# A nanobody against the thioesterase YigI

An exposed glutamate at the end of a beta strand marks this site on YigI, a bacterial medium/long-chain acyl-CoA thioesterase. Nothing here is measured in a lab: structures are predicted, and each effect is judged from the computed interface.

Target: MKITIDMVMQFMQERIPFNRFLAMEVTALETGFCRIEIPFRDELVGDPFRPALHGGVLSTLADTTGGGAVWTEIETFDRVSTVDLRIDYLRPGPLERIACEARVVRIGNRVGVADMSCFAVSKPEQVIAVGKGVYSVKRHKPGE

Starting nanobody: EVQLVESGGGLVQAGGSLRLSCVASGITSSNSGMAWYRQPPGNERDWVATIGLTSTYYADSVKGRFTVSRDNAKNTLYLQMNSLEPEDTATYYCWDFRHKIWGQGTLVTVSS

Computed backbone of the complex, before any changes:
């Protein structure tokens, strides 16, 4: 039995303080798939002279979304942590609500791999960043 | 094959109401996120509303007037549009996040 959608959503959205700070909203969650949105606010701006989202907002969103996708493929109390994250910033992040979608590429016993794409909610087919995440999976042992 | 079919569009006077439907076929998961978009004549497609897992989200231009909902038993997404204005004239589309597909659209015309 995979982890329930409600449990993953509640943990990611409500129990992780940094995710609450960024106001992350989980808008889709299914086995092998995760979508998270961040509403715009002025604190997310990277360069005040060329207004665009800070690249760290996009990489944080992608990292979290990839981890969420991997988590849908493992047991409830298994643990997920990021080993490697690559982000290609293809276009400046616009000053508006953004989303990231992640899909599991492979899930092994100790590792999960996900692909991510980021975009403005207004233009879901115009990708602003792509990523690949490698996640360590620590399987929960009965009695621990 | 996943398909989305919108319906419920038509001609309505300003101040009126319409309810749009988007029927999804070939989808086996009730937890897929979906959204409404619209394309005014001669303009780009704009986001209108999203229904997520536990919450709904709206573009500023429609807040308080539009309500998105869904009936998972019927695989149908709804958009209740109240207090319609001429600027709401557009072809309305539904979008499925998981499958990245559009419906064919339903035309809403709001006359002054």
């Amino acid at each position: 039995m995979k982890i329930t959608i409600d449990m993953v959503m509640q943990f990611m959205q409500e129990r992780i303080p940094f995710n609450r700070f960024l106001a992350m909203e989980v808008t889709a969650l299914e086995t092998g798939f995760c979508r998270i949105e961040i509403p715009f606010r002025d604190e997310l701006v990277g360069d005040p002279f060329r207004p665009a989202l800070h690249g760290g907002v996009l990489s944080t969103l992608a990292d979290t979304t990839g981890g969420g996708a991997v988590w849908t493929e493992i047991e409830t109390f298994d643990r997920v942590s990021t080993v490697d994250l690559r982000i290609d910033y293809l276009r400046p992040g616009p000053l508006e609500r953004i989303a990231c979608e992640a899909r599991v590429v492979r899930i092994g016993n100790r590792v999960g791999v996900a692909d991510m794409s980021c975009f403005a909610v207004s233009k879901p087919e115009q990708v602003i960043a792509v990523g690949k995440g490698v996640y360590s999976v620590k399987r929960h042992k009965p009695g621990e | 094959e996943v398909q989305l079919v919108e319906s419920g569009g038509g001609l309505v006077q300003a101040g009126g109401s319409l309810r749009l439907s988007c029927v999804a076929s070939g989808i086996t998961s009730s937890n897929s996120g979906m959204a409404w978009y619209r394309q005014p004549p001669g303009n780009e497609r704009d986001w209108v509303a999203t229904i997520g897992l536990t919450s709904t989200y709206y573009a500023d231009s429609v807040k308080g007037r539009f309500t998105v909902s869904r009936d998972n038993a019927k695989n149908t997404l709804y958009l209740q549009m109240n207090s319609l204005e001429p600027e709401d004239t557009a072809t309305y589309y539904c979008w499925d996040f998981r499958h990245k597909i559009w419906g064919q659209g339903t035309l809403v015309t709001v006359s002054s």

Numbering runs sequentially along each chain, not by an antibody scheme. The glutamate is target Glu30, which forms a salt bridge with binder Arg98. Each variant mutates the template, the best binder so far.

## CDR3 and the neighboring loops

By the model's reckoning, the Thr50 to Gly, Phe97 to Leu variant is a weaker binder than the template. Thr50 only grazes target Glu37, so glycine gives up little contact. Leucine keeps target Arg35 but loses the aromatic contact with target Phe33. CDR1 gains backbone hydrogen bonds, while binder Ser32 and Arg98 lose hydrogen bonds around target Glu30, apparently a poor trade.

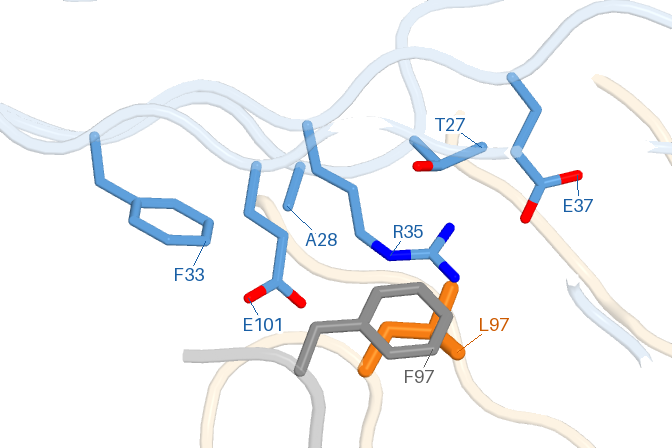
Phe97 to Leu near target Phe33 and Arg35, with the old side chain gray, the new one orange and target residues blue. Throughout, dashed lines are the polar contacts of just the one model drawn; the discussion ignores those that don't recur across predictions.

The binder bearing Asn31 to Leu, Gly52 to Tyr and Arg98 to Val is predicted to underperform the template badly, and the model cannot place it reliably. Valine cannot reproduce arginine's salt bridge to target Glu30 or its hydrogen bond to the target Thr31 backbone. That is a plausible cause, though tyrosine may also crowd target Thr27.

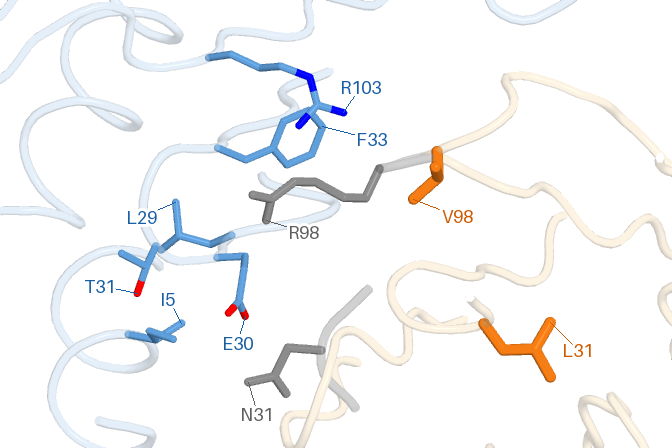
Arg98 to Val and Asn31 to Leu near target Leu29, Glu30, Thr31 and Phe33.

Predicted binding under Gly33 to Asn and Phe97 to Leu is severely impaired, and no dependable complex emerges. Leu97 still allowed docking earlier, so suspicion falls on Asn33, which adds a side chain where glycine skims target Thr27 and Ala28.

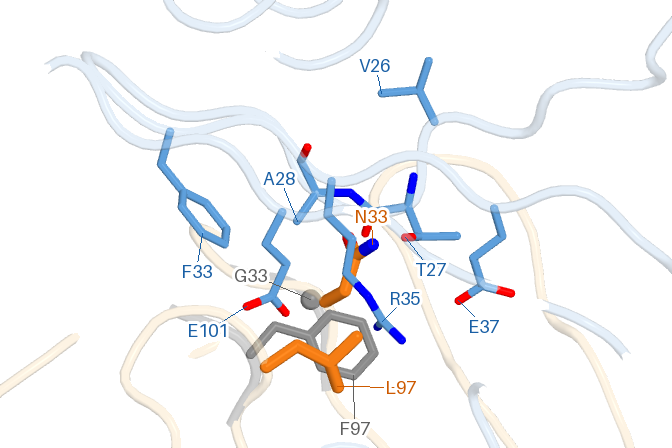
Phe97 to Leu and Gly33 to Asn, laid onto the template's pose, near target Thr27, Ala28 and Arg35.

Leu53 to Val, Phe97 to Trp and Lys100 to Asn, when placed in the template, shift predicted binding very unfavorably. With the docking uncertain, only the old contacts offer clues. Valine shortens the reach toward target Met9, tryptophan adds bulk beside target Arg35, and asparagine removes the charge paired with target Glu101.

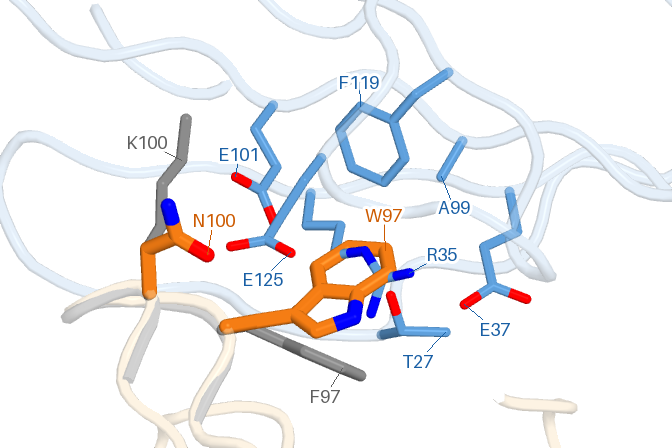
Phe97 to Trp and Lys100 to Asn, laid onto the template's pose, near target Arg35 and Glu101.

## CDR1 and CDR2 along the strand

The model rates the Gly33 to Trp, Gly52 to Gln, Leu53 to Phe variant a far weaker binder than the template. It finds no convincing placement. Both glycines lie next to target Thr27 and the leucine meets target Met9, so enlarging all three probably overfills the space.

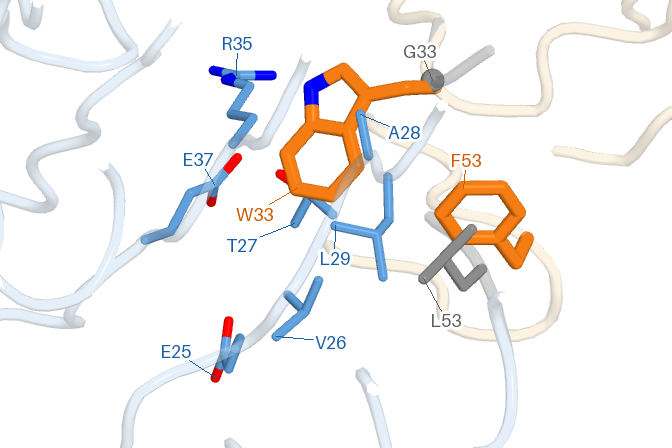
Gly33 to Trp and Leu53 to Phe, laid onto the template's pose, near target Val26, Thr27 and Ala28.

The binder bearing Thr28 to Ile, Asn31 to Tyr and Lys100 to Arg outperforms the template in the prediction. Where asparagine only brushed target Glu30, tyrosine lays its ring against target Ile5 and forms a backbone hydrogen bond with target Leu29. Binder Gly33 pairs likewise with target Thr27, although binder Ser32 loses its bond to Glu30.

Arg100 keeps the salt bridge to target Glu101, and its broader charged group also hydrogen-bonds to the target Pro124 backbone. Position 28 makes no lasting contact before or after. The credit cannot be divided, and all three mutations enter the template.

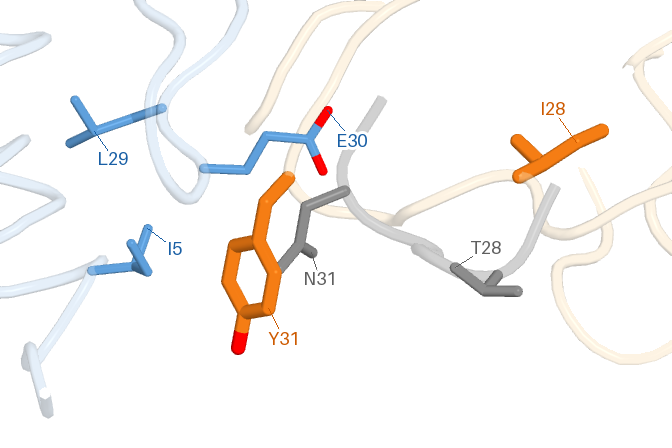
Asn31 to Tyr and Thr28 to Ile, with target Ile5, Leu29 and Glu30.

Computed binding under Tyr31 to Asn and Leu53 to Met is roughly preserved. Asparagine gives up the ring contact, and the backbone bonds to target Leu29 and Thr27 go. However, flexible methionine reaches target Ile5 while keeping Met9, and binder Ser32 regains its bond to target Glu30. These changes may offset one another. The template stays as it is.

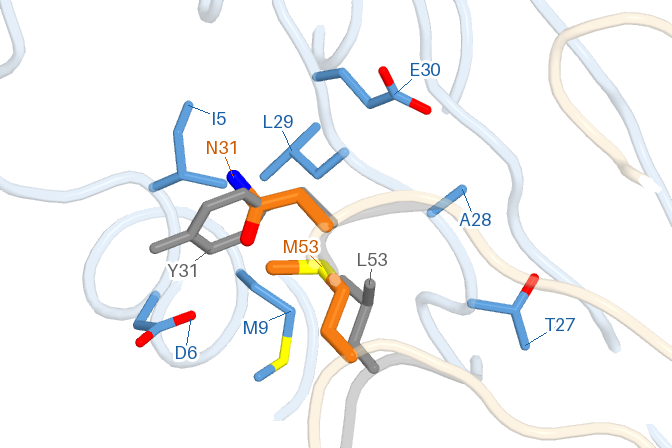
Leu53 to Met and Tyr31 to Asn near target Ile5, Met9, Ala28 and Leu29.

Gly33 to Ser, Tyr57 to Ser and Phe97 to Asp, placed in the template, move modelled binding sharply for the worse. No trustworthy arrangement appears. The variant removes the rings resting on target Glu25, Thr27 and Arg35, and the acid may be repelled by nearby target Glu37. Even a small serine might disturb the backbone pairing at binder position 33.

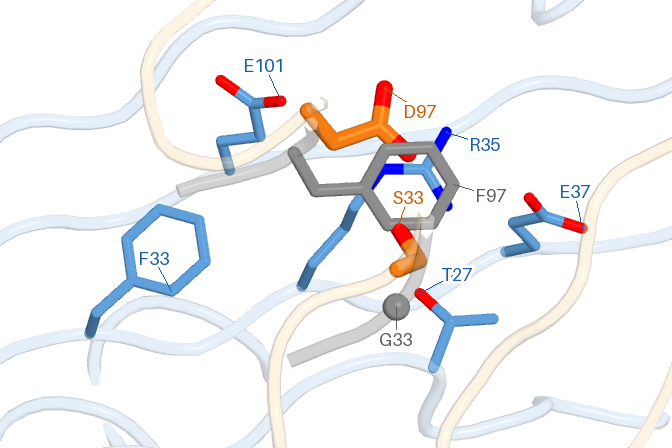
Phe97 to Asp and Gly33 to Ser near target Thr27, Arg35 and Glu37.

According to the model, the Gly33 to Val, Arg100 to Lys variant binds far more weakly than the template. Its position on the target is unresolved. Lysine paired with target Glu101 in the starting design, so the likelier problem is a branched valine where the binder backbone meets target Thr27.

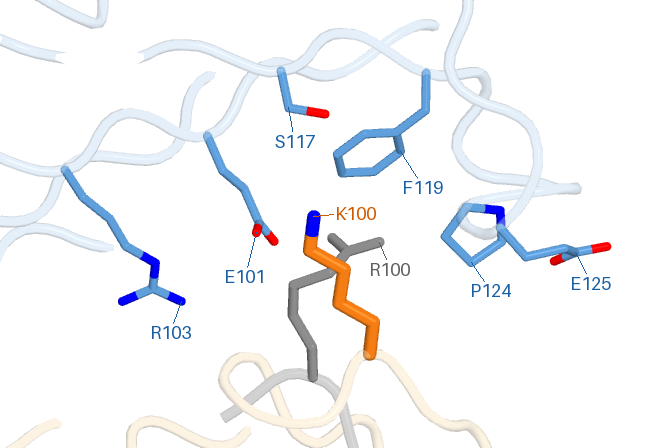
Arg100 to Lys near target Glu101, Arg103 and Pro124.

The binder bearing Gly33 to Asp, Leu53 to Asn and Tyr57 to Ser is expected to fall far below the template, with no reliable docking. Leucine covers target Met9, Val26, Thr27 and Ala28, a largely nonpolar patch that should suit an amide poorly. The glycine and the ring against target Glu25 are also gone, so the cause remains open.

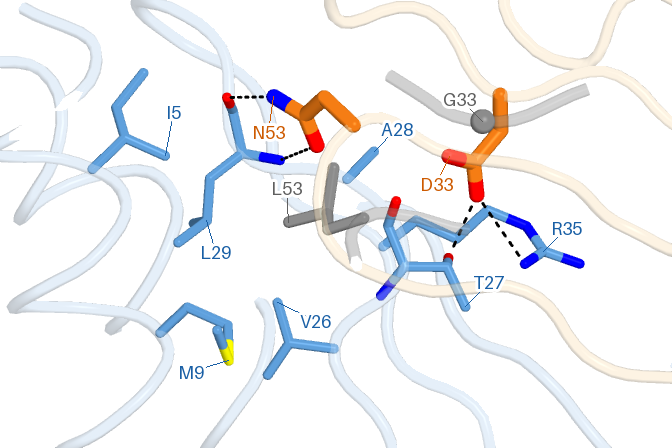
Leu53 to Asn and Gly33 to Asp near target Met9, Val26, Thr27 and Ala28.

Under Ser29 to Lys, Leu53 to Val and Phe97 to Asn, predicted binding is greatly impaired. The model settles on no clear complex. Lysine could in principle pair with target Glu30, but it replaces a serine already hydrogen-bonded there. Valine and asparagine both offer less nonpolar surface on either side of target Thr27.

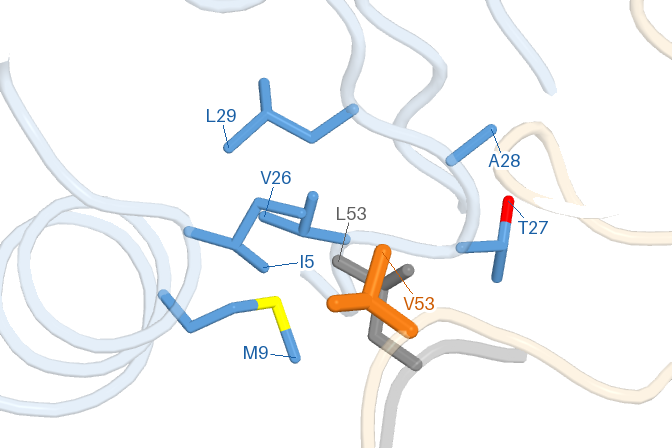
Leu53 to Val near target Met9, Val26, Thr27 and Ala28.

## Around target Glu30 and Thr27

Introducing Tyr57 to Glu and Arg98 to Trp into the template shifts computed binding very unfavorably. The nanobody docks differently, with Glu57 against target Thr4 and Trp98 against target Arg15. The original site probably loses its appeal because tryptophan cannot pair with target Glu30 and the new acid would face target Glu25.

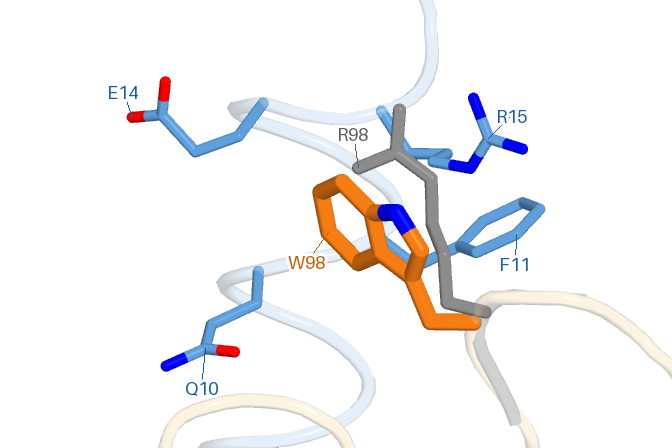
Arg98 to Trp, with the old binder laid onto the new pose, near target Phe11, Glu14 and Arg15.

By the model's estimate, the Phe97 to Tyr, Arg98 to Lys variant is a weaker binder than the template. Tyrosine keeps the contacts with target Thr27 and Arg35. Lysine keeps the salt bridge to target Glu30 but drops the hydrogen bond to the target Thr31 backbone. Charge alone may therefore be insufficient, though the added hydroxyl could also contribute.

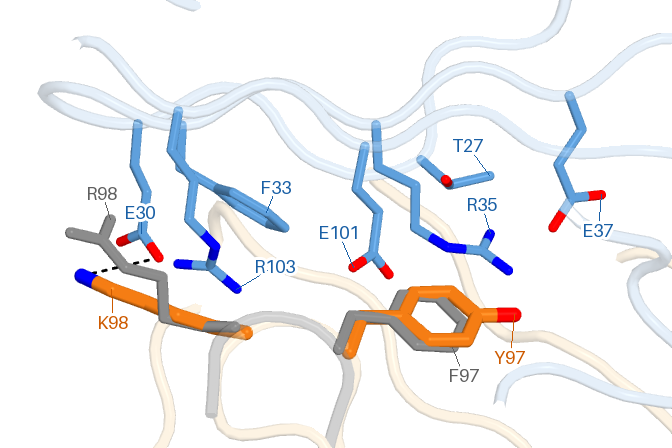
Arg98 to Lys and Phe97 to Tyr near target Thr27, Glu30, Phe33 and Arg35.

The binder bearing Gly33 to Lys, Tyr57 to His and Phe97 to Tyr is predicted to trail the template widely, and its placement is unreliable. Tyr97 allowed docking in the previous variant. That points toward the long lysine crowding target Thr27, or the smaller ring serving target Glu25 less well.

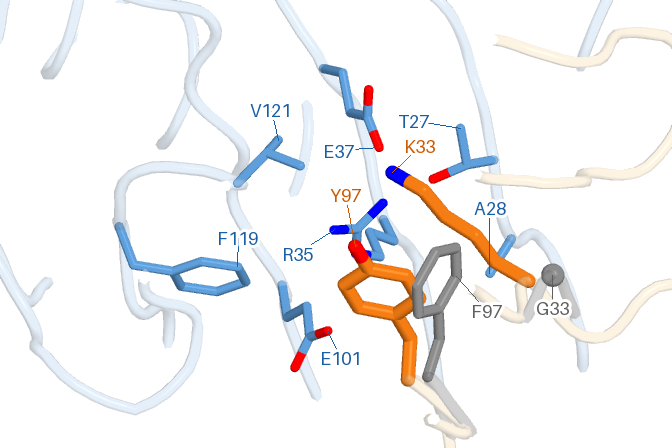
Phe97 to Tyr and Gly33 to Lys, laid onto the template's pose, near target Thr27, Ala28 and Arg35.

Modelled binding under Ser32 to Asn and Leu53 to Ile is improved. Asparagine rests against target Glu30, which serine only skimmed. Isoleucine covers the same patch as leucine, from target Met9 to Ala28, and binder Tyr31 gains contact and a hydrogen bond with target Asp6. A subtle reseating of the loops may explain the gain, and both mutations are kept.

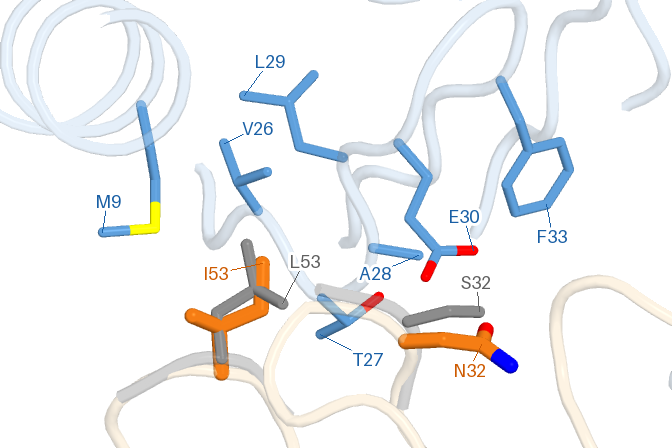
Leu53 to Ile and Ser32 to Asn near target Met9, Thr27, Ala28 and Glu30.

## The whole interface

This variant is the best overall, with a confidently modelled interface and predicted binding far better than the start. It carries Thr28 to Ile, Asn31 to Tyr, Ser32 to Asn, Leu53 to Ile and Lys100 to Arg.

Final nanobody: EVQLVESGGGLVQAGGSLRLSCVASGIISSYNGMAWYRQPPGNERDWVATIGITSTYYADSVKGRFTVSRDNAKNTLYLQMNSLEPEDTATYYCWDFRHRIWGQGTLVTVSS

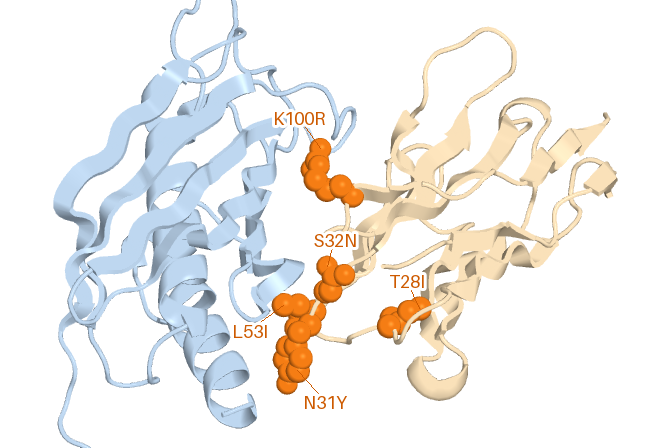
The final complex, with the target pale blue, the binder pale orange and side chains that differ from the start as orange spheres.

The predictions favor arginine at binder positions 98 and 100, each pairing with a target acid (Glu30 and Glu101) and hydrogen-bonding to nearby backbone. Binder Ser29 and Asn32 add small polar partners for Glu30. Along the strand, the favored binder has glycine at 33, a sizeable aliphatic residue at 53 for the target Met9 patch, phenylalanine at 97 against target Arg35, and tyrosine at 57 against target Glu25. Binder Tyr31 suits target Ile5 and Asp6, although asparagine alongside Met53 does about as well. Binder Tyr37, Glu44, Trp47, Trp95 and Trp102, never mutated, hold the target loop from Val121 to Glu125.

The predictions argue against any side chain at binder position 33, bulk at 52, short or polar residues at 53, and replacing Arg98 or the rings at 57 and 97. Every such mutation comes with others, so these cautions rest on patterns across variants and not on isolated effects.